# Designing a minibinder for a DUF4375 domain-containing protein

The target is a DUF4375 domain-containing protein from a Marinilabiliales bacterium.

Target sequence: MKYFFSLLMFAFVFTGYAQTVDDAIDWNDQIVTTQTVMLTFEDALVEVLAEGMPGGIVDIVYESYINYIDYSIKYYKAEDPFDSQDIFRKAILDLLADFKKIAETEYAELVELNNKPIEDLTDDDFERWDYLANRLDELEIESNADFLEAQQAFADQYGFSLGD

Starting binder: MSINFGKEILAAILYQYALDVSKENGGYVDKDEIKEYAKEKFKKLFDDDEDEEEEFEELLEKILDKFEGESELTIEDITELVRLLLEDVIEE

The predicted pose of the binder on its target:
């Protein structure tokens, strides 16, 4: 029994292999690309809202943003943990979830306001718009800071430098 | 609208178009169909700028070359195509 457990632990170690620093850098680059692409979809949505573009275009850009977030959540949920700590996969999933919540609340209301006929807009609607637009960056501060902290911890764990 | 934001908006529109088409086509989108749709939408968004239209077409062809040998693209392929479009905009 004792030697059987030792043999099993040895076999488990031999079937698992340690990730290299190059593997960690590739993982970091993949996750950062996902973050960057999500933020670029968000920028597209911000631009169509800021331009007051036709509701059909705004709806399409909004749906594409939601769908990219959902695709990315499915992707990282299906990925194997990078290691036993799994710091950075958890961080991108948390970031995606937070941004999805903002997309389905604050951005959804901005899209609804943009889609109102101009003759139906009230002074309260313009005040609500200004409030929501100014609040978006504030809502993202903590989530972005948590993501950066997890990224730094991952880089420290594997001994590579993040670009300054 | 600046050309960089127009490219971001176009990439988002293409992504949604490809998702919608793939639902009706077993999870695939025809590569030439995406190419023609992208060119048509760019013209509508940037109607008066022949130089920018030519630059976009060159970028789109460069990116589509990464899928050489494929006539149909999966959603994973479309996500990568959109990522490459957006990455080029960011680098500018």
């Amino acid at each position: 029994m004792k030697y059987f457990f030792s043999l099993l632990m040895f076999a488990f170690v031999f079937t698992g292999y340690a990730q290299t620093v190059d593997d960690a850098i590739d993982w970091n680059d993949q996750i950062v690309t996902t973050q960057t692409v999500m933020l670029t979809f968000e920028d597209a949505l911000v631009e169509v809202l800021a331009e007051g573009m036709p509701g059909g275009i705004v709806d399409i850009v909004y749906e594409s943003y939601i769908n990219y977030i959902d695709y990315s959540i499915k992707y990282y949920k299906a990925e194997d943990p990078f290691d036993s700590q799994d710091i950075f996969r958890k961080a991108i999933l948390d970031l995606l979830a937070d941004f999805k919540k903002i997309a389905e609340t604050e951005y959804a209301e901005l899209v609804e306001l943009n889609n109102k006929p101009i003759e139906d807009l009230t002074d309260d609607d313009f005040e609500r718009w200004d409030y929501l637009a100014n609040r978006l960056d504030e809502l993202e501060i903590e989530s972005n800071a948590d993501f950066l902290e997890a990224q730094q911890a991952f880089a420290d764990q594997y001994g590579f430098s993040l670009g300054d | 609208m600046s050309i960089n934001f127009g490219k971001e908006i176009l990439a988002a529109i293409l992504y949604q178009y490809a998702l919608d088409v793939s639902k009706e086509n077993g999870g695939y989108v025809d590569k030439d169909e995406i190419k023609e749709y992208a060119k048509e939408k760019f013209k509508k968004l940037f109607d008066d700028d022949e130089d920018e239209e030519e630059e976009f077409e060159e970028l789109l062809e460069k990116i589509l070359d990464k899928f050489e040998g494929e006539s149909e693209l999966t959603i994973e392929d479309i996500t990568e195509l959109v990522r490459l479009l957006l990455e080029d905009v960011i680098e500018e």

Every structure and outcome here comes from computation rather than measurement.

## Round 1: phenylalanine 5 to leucine

Does mutating binder phenylalanine 5 to leucine weaken or strengthen predicted binding?

Result: It weakens it, so the starting design remains the reference, our best so far. Phe5, in a loop, rests against target Glu47. Leucine also reaches Ala44 and Val48, yet fares worse. Binder Ala12 loses target Phe41, and binder Glu8 lies near the like charge of target Glu47 instead of Asp43, changes that may offset the added packing.

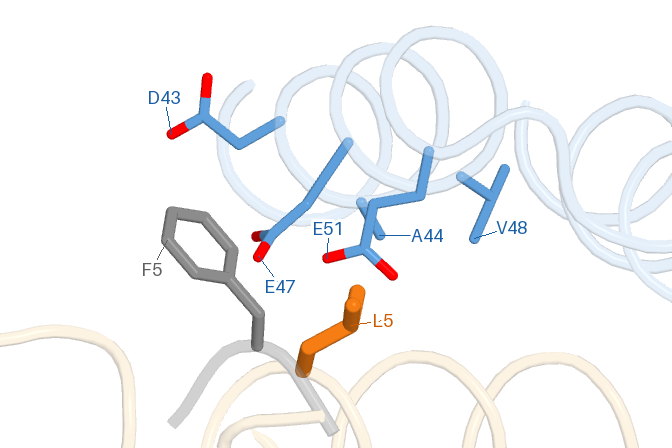
Phenylalanine 5 (gray) to leucine (orange), beside target Ala44, Glu47 and Val48 (blue). Only one of the repeated predictions is pictured each time, with dashes for its possible hydrogen bonds; the text follows the consensus of the predictions, so the two can differ.

## Round 2: glutamine 16 to leucine

True or false: the glutamine 16 to leucine variant is predicted to bind less tightly than the reference?

Result: True, far less tightly, and it is dropped. Gln16, in helix 1, lies against target Ile60 and Glu63 and hydrogen-bonds to Asn67 and the Ser64 backbone. Leucine's side chain cannot form such bonds, which may be why the variant cannot be placed reliably.

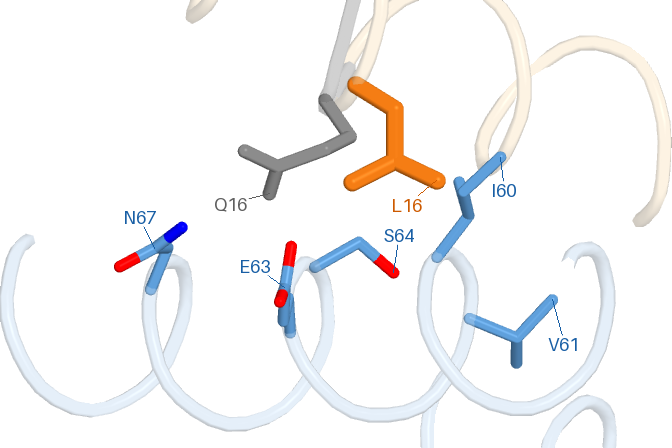
Glutamine 16 to leucine, overlaid on the reference pose near target Ile60, Ser64 and Asn67.

## Round 3: phenylalanine 5 to serine, leucine 86 to isoleucine

Are these mutations likely to harm binding?

Result: No, they are predicted to help, and both enter the reference. Ser5 still meets target Glu47, which binder Ile9 now touches too. In helix 4, Ile86 keeps leucine's contacts with target Thr40 and Phe41. So little changes that the contacts hardly explain the gain, and neither mutation can be credited alone.

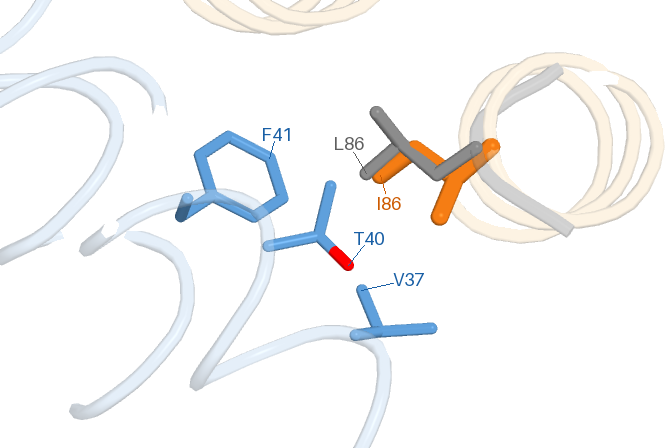
Leucine 86 to isoleucine, with target Val37, Thr40 and Phe41.

## Round 4: tyrosine 15 to arginine, glutamine 16 to tryptophan

Up, down or flat: where does this pair send predicted binding?

Result: Sharply down, and the reference stands. In helix 1, Tyr15 nestles among target Phe41, Ser64, Asn67 and Tyr68, next to the hydrogen-bonding Gln16. The variant yields no trustworthy arrangement on the target. A charge among aromatic rings, a bulky ring replacing the amide, or both could be responsible.

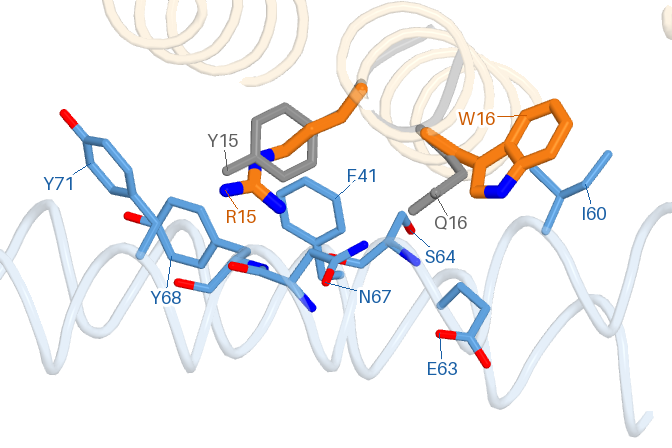
Tyrosine 15 to arginine and glutamine 16 to tryptophan, overlaid on the reference pose near target Phe41, Ser64, Asn67 and Tyr68.

## Round 5: threonine 79 to serine

Does removing this methyl group weaken or strengthen modelled binding?

Result: It weakens it, so threonine stays. Thr79, in helix 4, sits against target Tyr68 and Tyr71, whereas serine makes no lasting contact. Binder Arg83 also loses target Val37. The methyl's fit against the rings probably outweighs a new hydrogen bond from the binder's Ala12 backbone to target Ser64.

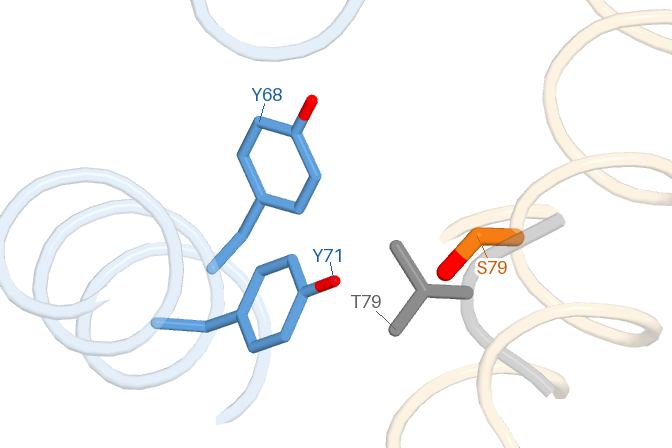
Threonine 79 to serine, with target Tyr68 and Tyr71.

## Round 6: glutamine 16 to glutamate, isoleucine 90 to valine

True or false: this variant is expected to bind less tightly than the reference?

Result: True, and neither mutation is kept. Glu16 retains the hydrogen bond to target Asn67 but loses the one to the Ser64 backbone, plausibly because a carboxylate lacks the amide's donor. In helix 4, Ile90 leans on target Thr36, while the shorter valine only grazes Thr36 and Thr40. Either loss could matter.

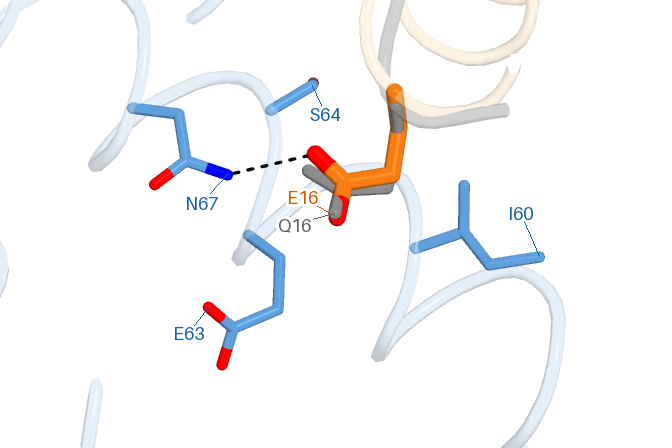
Glutamine 16 to glutamate, with target Ile60, Glu63, Ser64 and Asn67.

## Round 7: arginine 83 to glutamate

Is this charge reversal likely to harm binding?

Result: No, the prediction improves, and Glu83 joins the reference. This helix 4 residue keeps arginine's contacts with target Thr33 and Val37, and adds packing and a hydrogen bond with Tyr68. A carboxylate is a good partner for a tyrosine hydroxyl, which probably helps. Binder Glu87 also settles against target Thr33 and hydrogen-bonds to it.

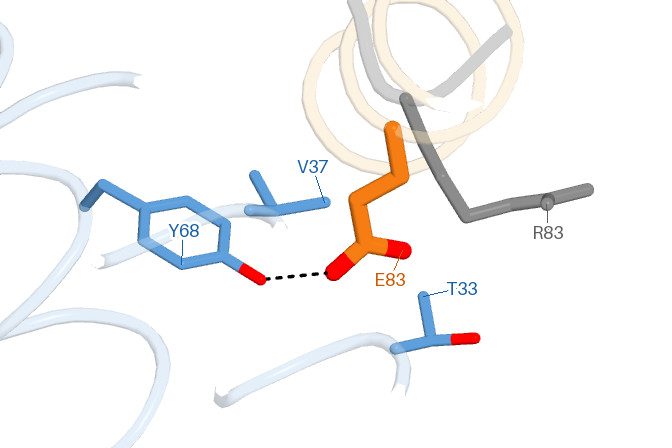
Arginine 83 to glutamate, with target Thr33, Val37 and Tyr68.

## Round 8: methionine 1 to asparagine, glutamate 70 to lysine, isoleucine 75 to methionine, isoleucine 86 to leucine

Up, down or flat: how does computed binding respond?

Result: Far down, and all are discarded. In helix 4, Met75 loses isoleucine's contact with target Tyr71, and Leu86 keeps target Thr40 but gives up Val37 and Phe41. Binder Glu83 and Glu87 lose packing too. In the loops, Asn1 forfeits a faint touch on target Glu47, and position 70 stays unengaged. The helix 4 losses seem the likeliest cause, though no mutation is isolated.

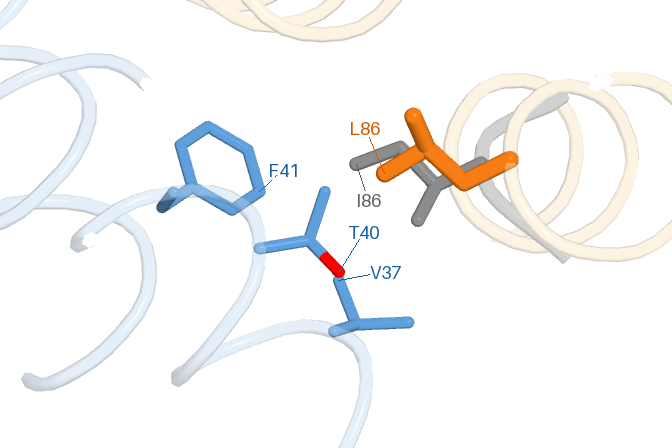
Isoleucine 86 to leucine, with target Val37, Thr40 and Phe41.

## Round 9: glutamate 87 to glutamine

Does exchanging this acid for an amide weaken or strengthen predicted binding?

Result: Neither; it holds steady, and the reference is unchanged. Gln87 loses glutamate's packing against target Thr33 but preserves the hydrogen bond, suggesting that this helix 4 position needs no charge.

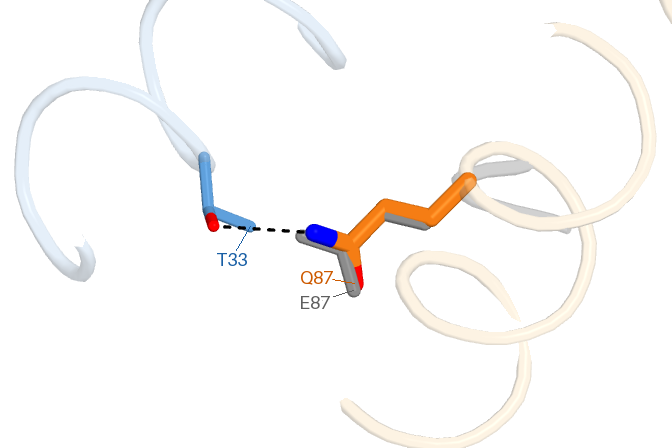
Glutamate 87 to glutamine, with target Thr33.

## Round 10: glutamate 83 to glutamine

True or false: the same exchange at position 83 is predicted to loosen binding?

Result: True, so Glu83 stays. Glutamine still touches target Thr33 and Val37 and hydrogen-bonds to Tyr68, but no longer packs against that tyrosine. Binder Glu87 also loses its packing with target Thr33. Since glutamate beats both arginine and glutamine, the carboxylate itself appears to matter.

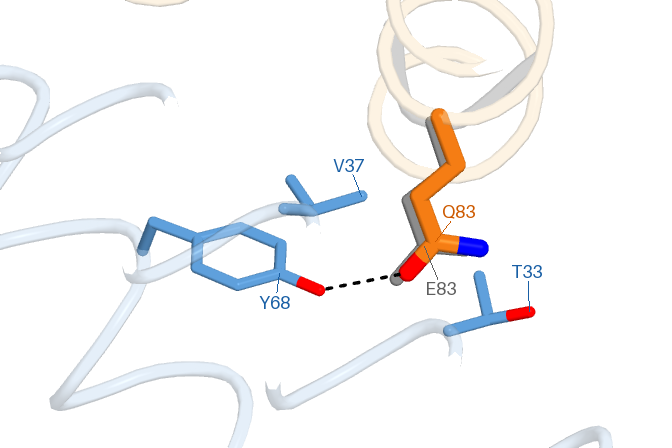
Glutamate 83 to glutamine, with target Thr33, Val37 and Tyr68.

## Round 11: glycine 6 to serine, serine 22 to alanine, isoleucine 63 to phenylalanine, glutamate 87 to methionine

Is this set likely to harm binding?

Result: No, it is predicted to help, and the variant becomes the reference. Loop residue Ser6 hydrogen-bonds to target Glu47, where glycine had no stable contact. Met87 trades the hydrogen bond to target Thr33 for packing across Thr33 and Thr36, whose methyl groups may suit it. Binder Tyr17 gains target Ile60, and binder Leu45 gains target Ile57 and Ile60. Positions 22 (helix 1) and 63 (helix 3) remain off the interface. The credit cannot be divided.

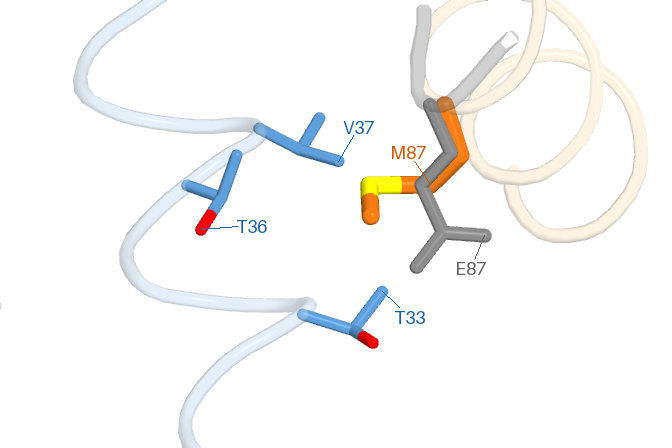
Glutamate 87 to methionine, with target Thr33, Thr36 and Val37.

## Round 12: serine 5 to leucine, isoleucine 9 to threonine

Up, down or flat: what happens to modelled binding?

Result: Flat, and the reference holds. Leu5 firms up serine's glancing contact with target Met53. In helix 1, Thr9 exchanges isoleucine's packing against target Ala44, Glu47 and Val48 for a hydrogen bond to Glu47. Other contacts come and go, so gains and losses may cancel.

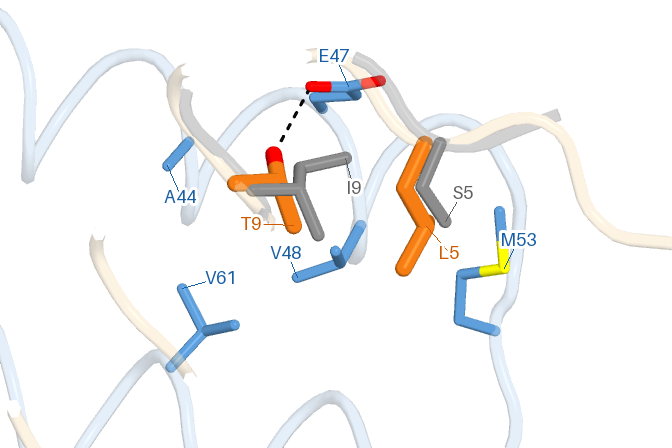
Serine 5 to leucine and isoleucine 9 to threonine, with target Ala44, Glu47, Val48 and Met53.

## Round 13: tyrosine 15 to histidine, glutamate 83 to lysine

Do these mutations weaken or strengthen predicted binding?

Result: They weaken it greatly and are dropped. The binder shifts on the target. Tyr15 touches target Phe41, Ser64 and Tyr68, but the smaller histidine keeps only Tyr68. Lys83 merely brushes that same tyrosine, losing glutamate's hydrogen bond and its contact with target Val37. Disturbing both helices around one ring may explain the large loss.

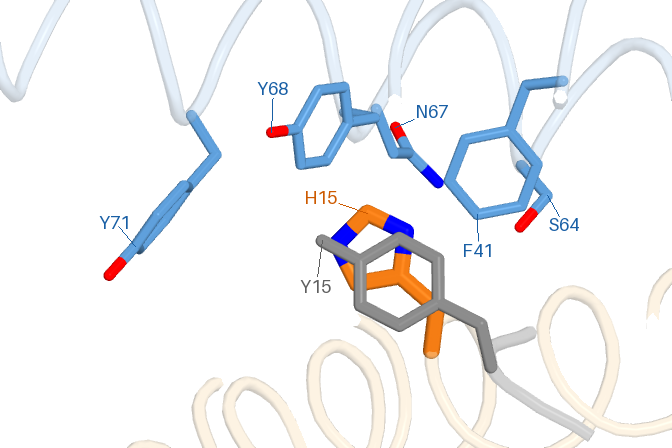
Tyrosine 15 to histidine, with target Phe41, Ser64 and Tyr68.

## Round 14: glutamate 8 to proline

True or false: the proline variant is expected to bind less tightly than the reference?

Result: False; predicted binding is roughly equal, and Glu8 stays. Both residues rest on target Thr40. Proline often disrupts helices, but is probably tolerated here because it sits near the start of helix 1.

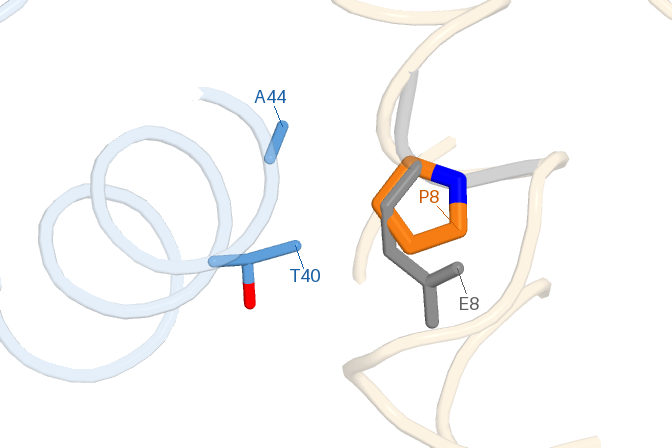
Glutamate 8 to proline, with target Thr40 and Ala44.

## Round 15: serine 5 to leucine, valine 82 to isoleucine

Are these larger side chains likely to harm binding?

Result: No, they are predicted to be neutral, and are not adopted. Light touches become full contacts for Leu5 with target Met53 and for Ile82, in helix 4, with target Phe41. However, binder Glu76 and Thr79 lose target Tyr71, and binder Leu45 loses target Ile60. Packing seems to be redistributed without net benefit.

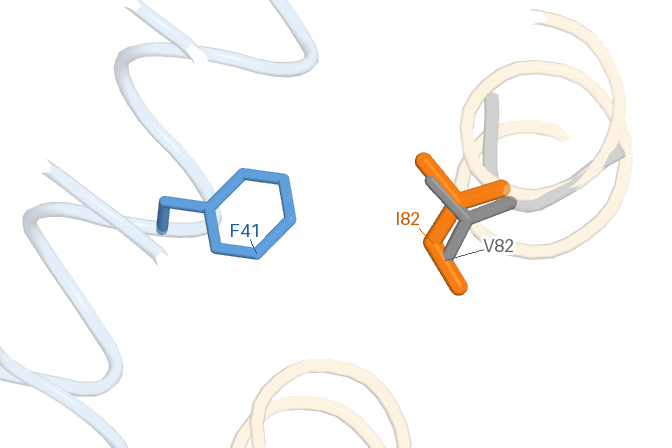
Valine 82 to isoleucine, with target Phe41.

## Round 16: isoleucine 3 to phenylalanine, isoleucine 86 to serine

Up, down or flat: which way does computed binding move?

Result: Down, and the reference stands. Loop residue Ile3 lies against target Met53 and Pro54, while phenylalanine finds no steady partner. Ser86 keeps target Val37 and Thr40 and hydrogen-bonds to the latter, but loses Phe41. The new bond apparently cannot repay the nonpolar contact lost at these positions.

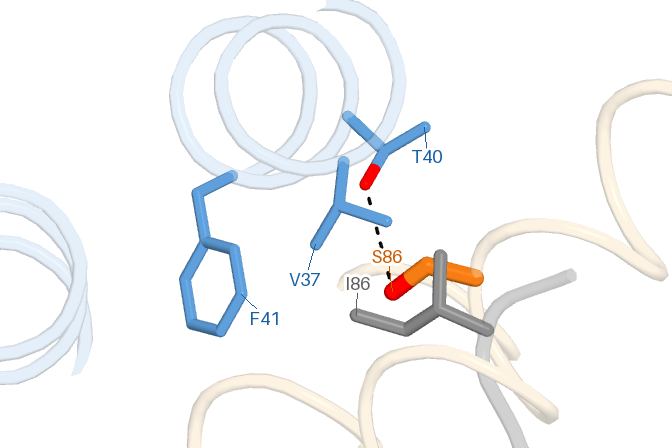
Isoleucine 86 to serine, with target Val37, Thr40 and Phe41.

## What does this target want from a binder?

The best design comes from round 11 and is predicted to bind far better than the start. It carries Ser5, Ser6, Ala22, Phe63, Glu83, Ile86 and Met87, and its interface is modelled with confidence.

Final binder: MSINSSKEILAAILYQYALDVAKENGGYVDKDEIKEYAKEKFKKLFDDDEDEEEEFEELLEKFLDKFEGESELTIEDITELVELLIMDVIEE

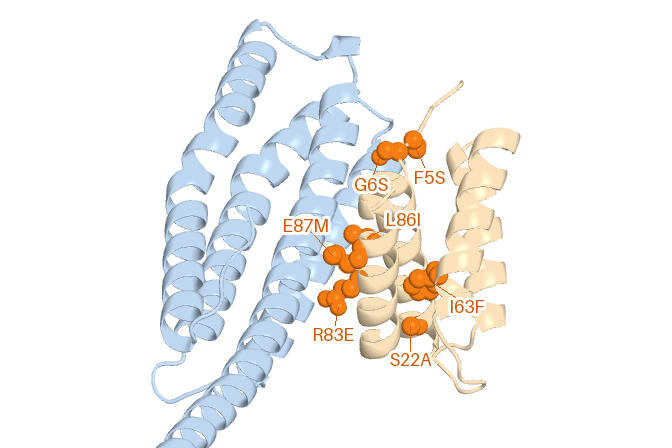
The final complex, with the target pale blue, the binder pale orange and side chains that differ from the start as orange spheres.

The predictions favor a binder that lays helices 1 and 4 across the target's helical face, around Phe41 and Tyr68. On helix 1, they favor tyrosine at 15, against those rings, and glutamine at 16, whose amide bonds to target Asn67 and the Ser64 backbone.

On helix 4, single mutations support threonine at 79, against target Tyr68 and Tyr71, and glutamate at 83, bonded to Tyr68. With less certainty, combined mutations support isoleucine at 86, over target Val37, Thr40 and Phe41, and methionine at 87, over Thr33 and Thr36. The same caution applies in the binder's opening loop to Ile3, by target Met53, and Ser6, by target Glu47.

The predictions argue against replacing binder Tyr15 or Gln16, trimming Thr79 to serine, or putting an amide or positive charge at 83. Binder positions 8, 9 and 82 appear more forgiving, and added contacts alone do not guarantee better predicted binding.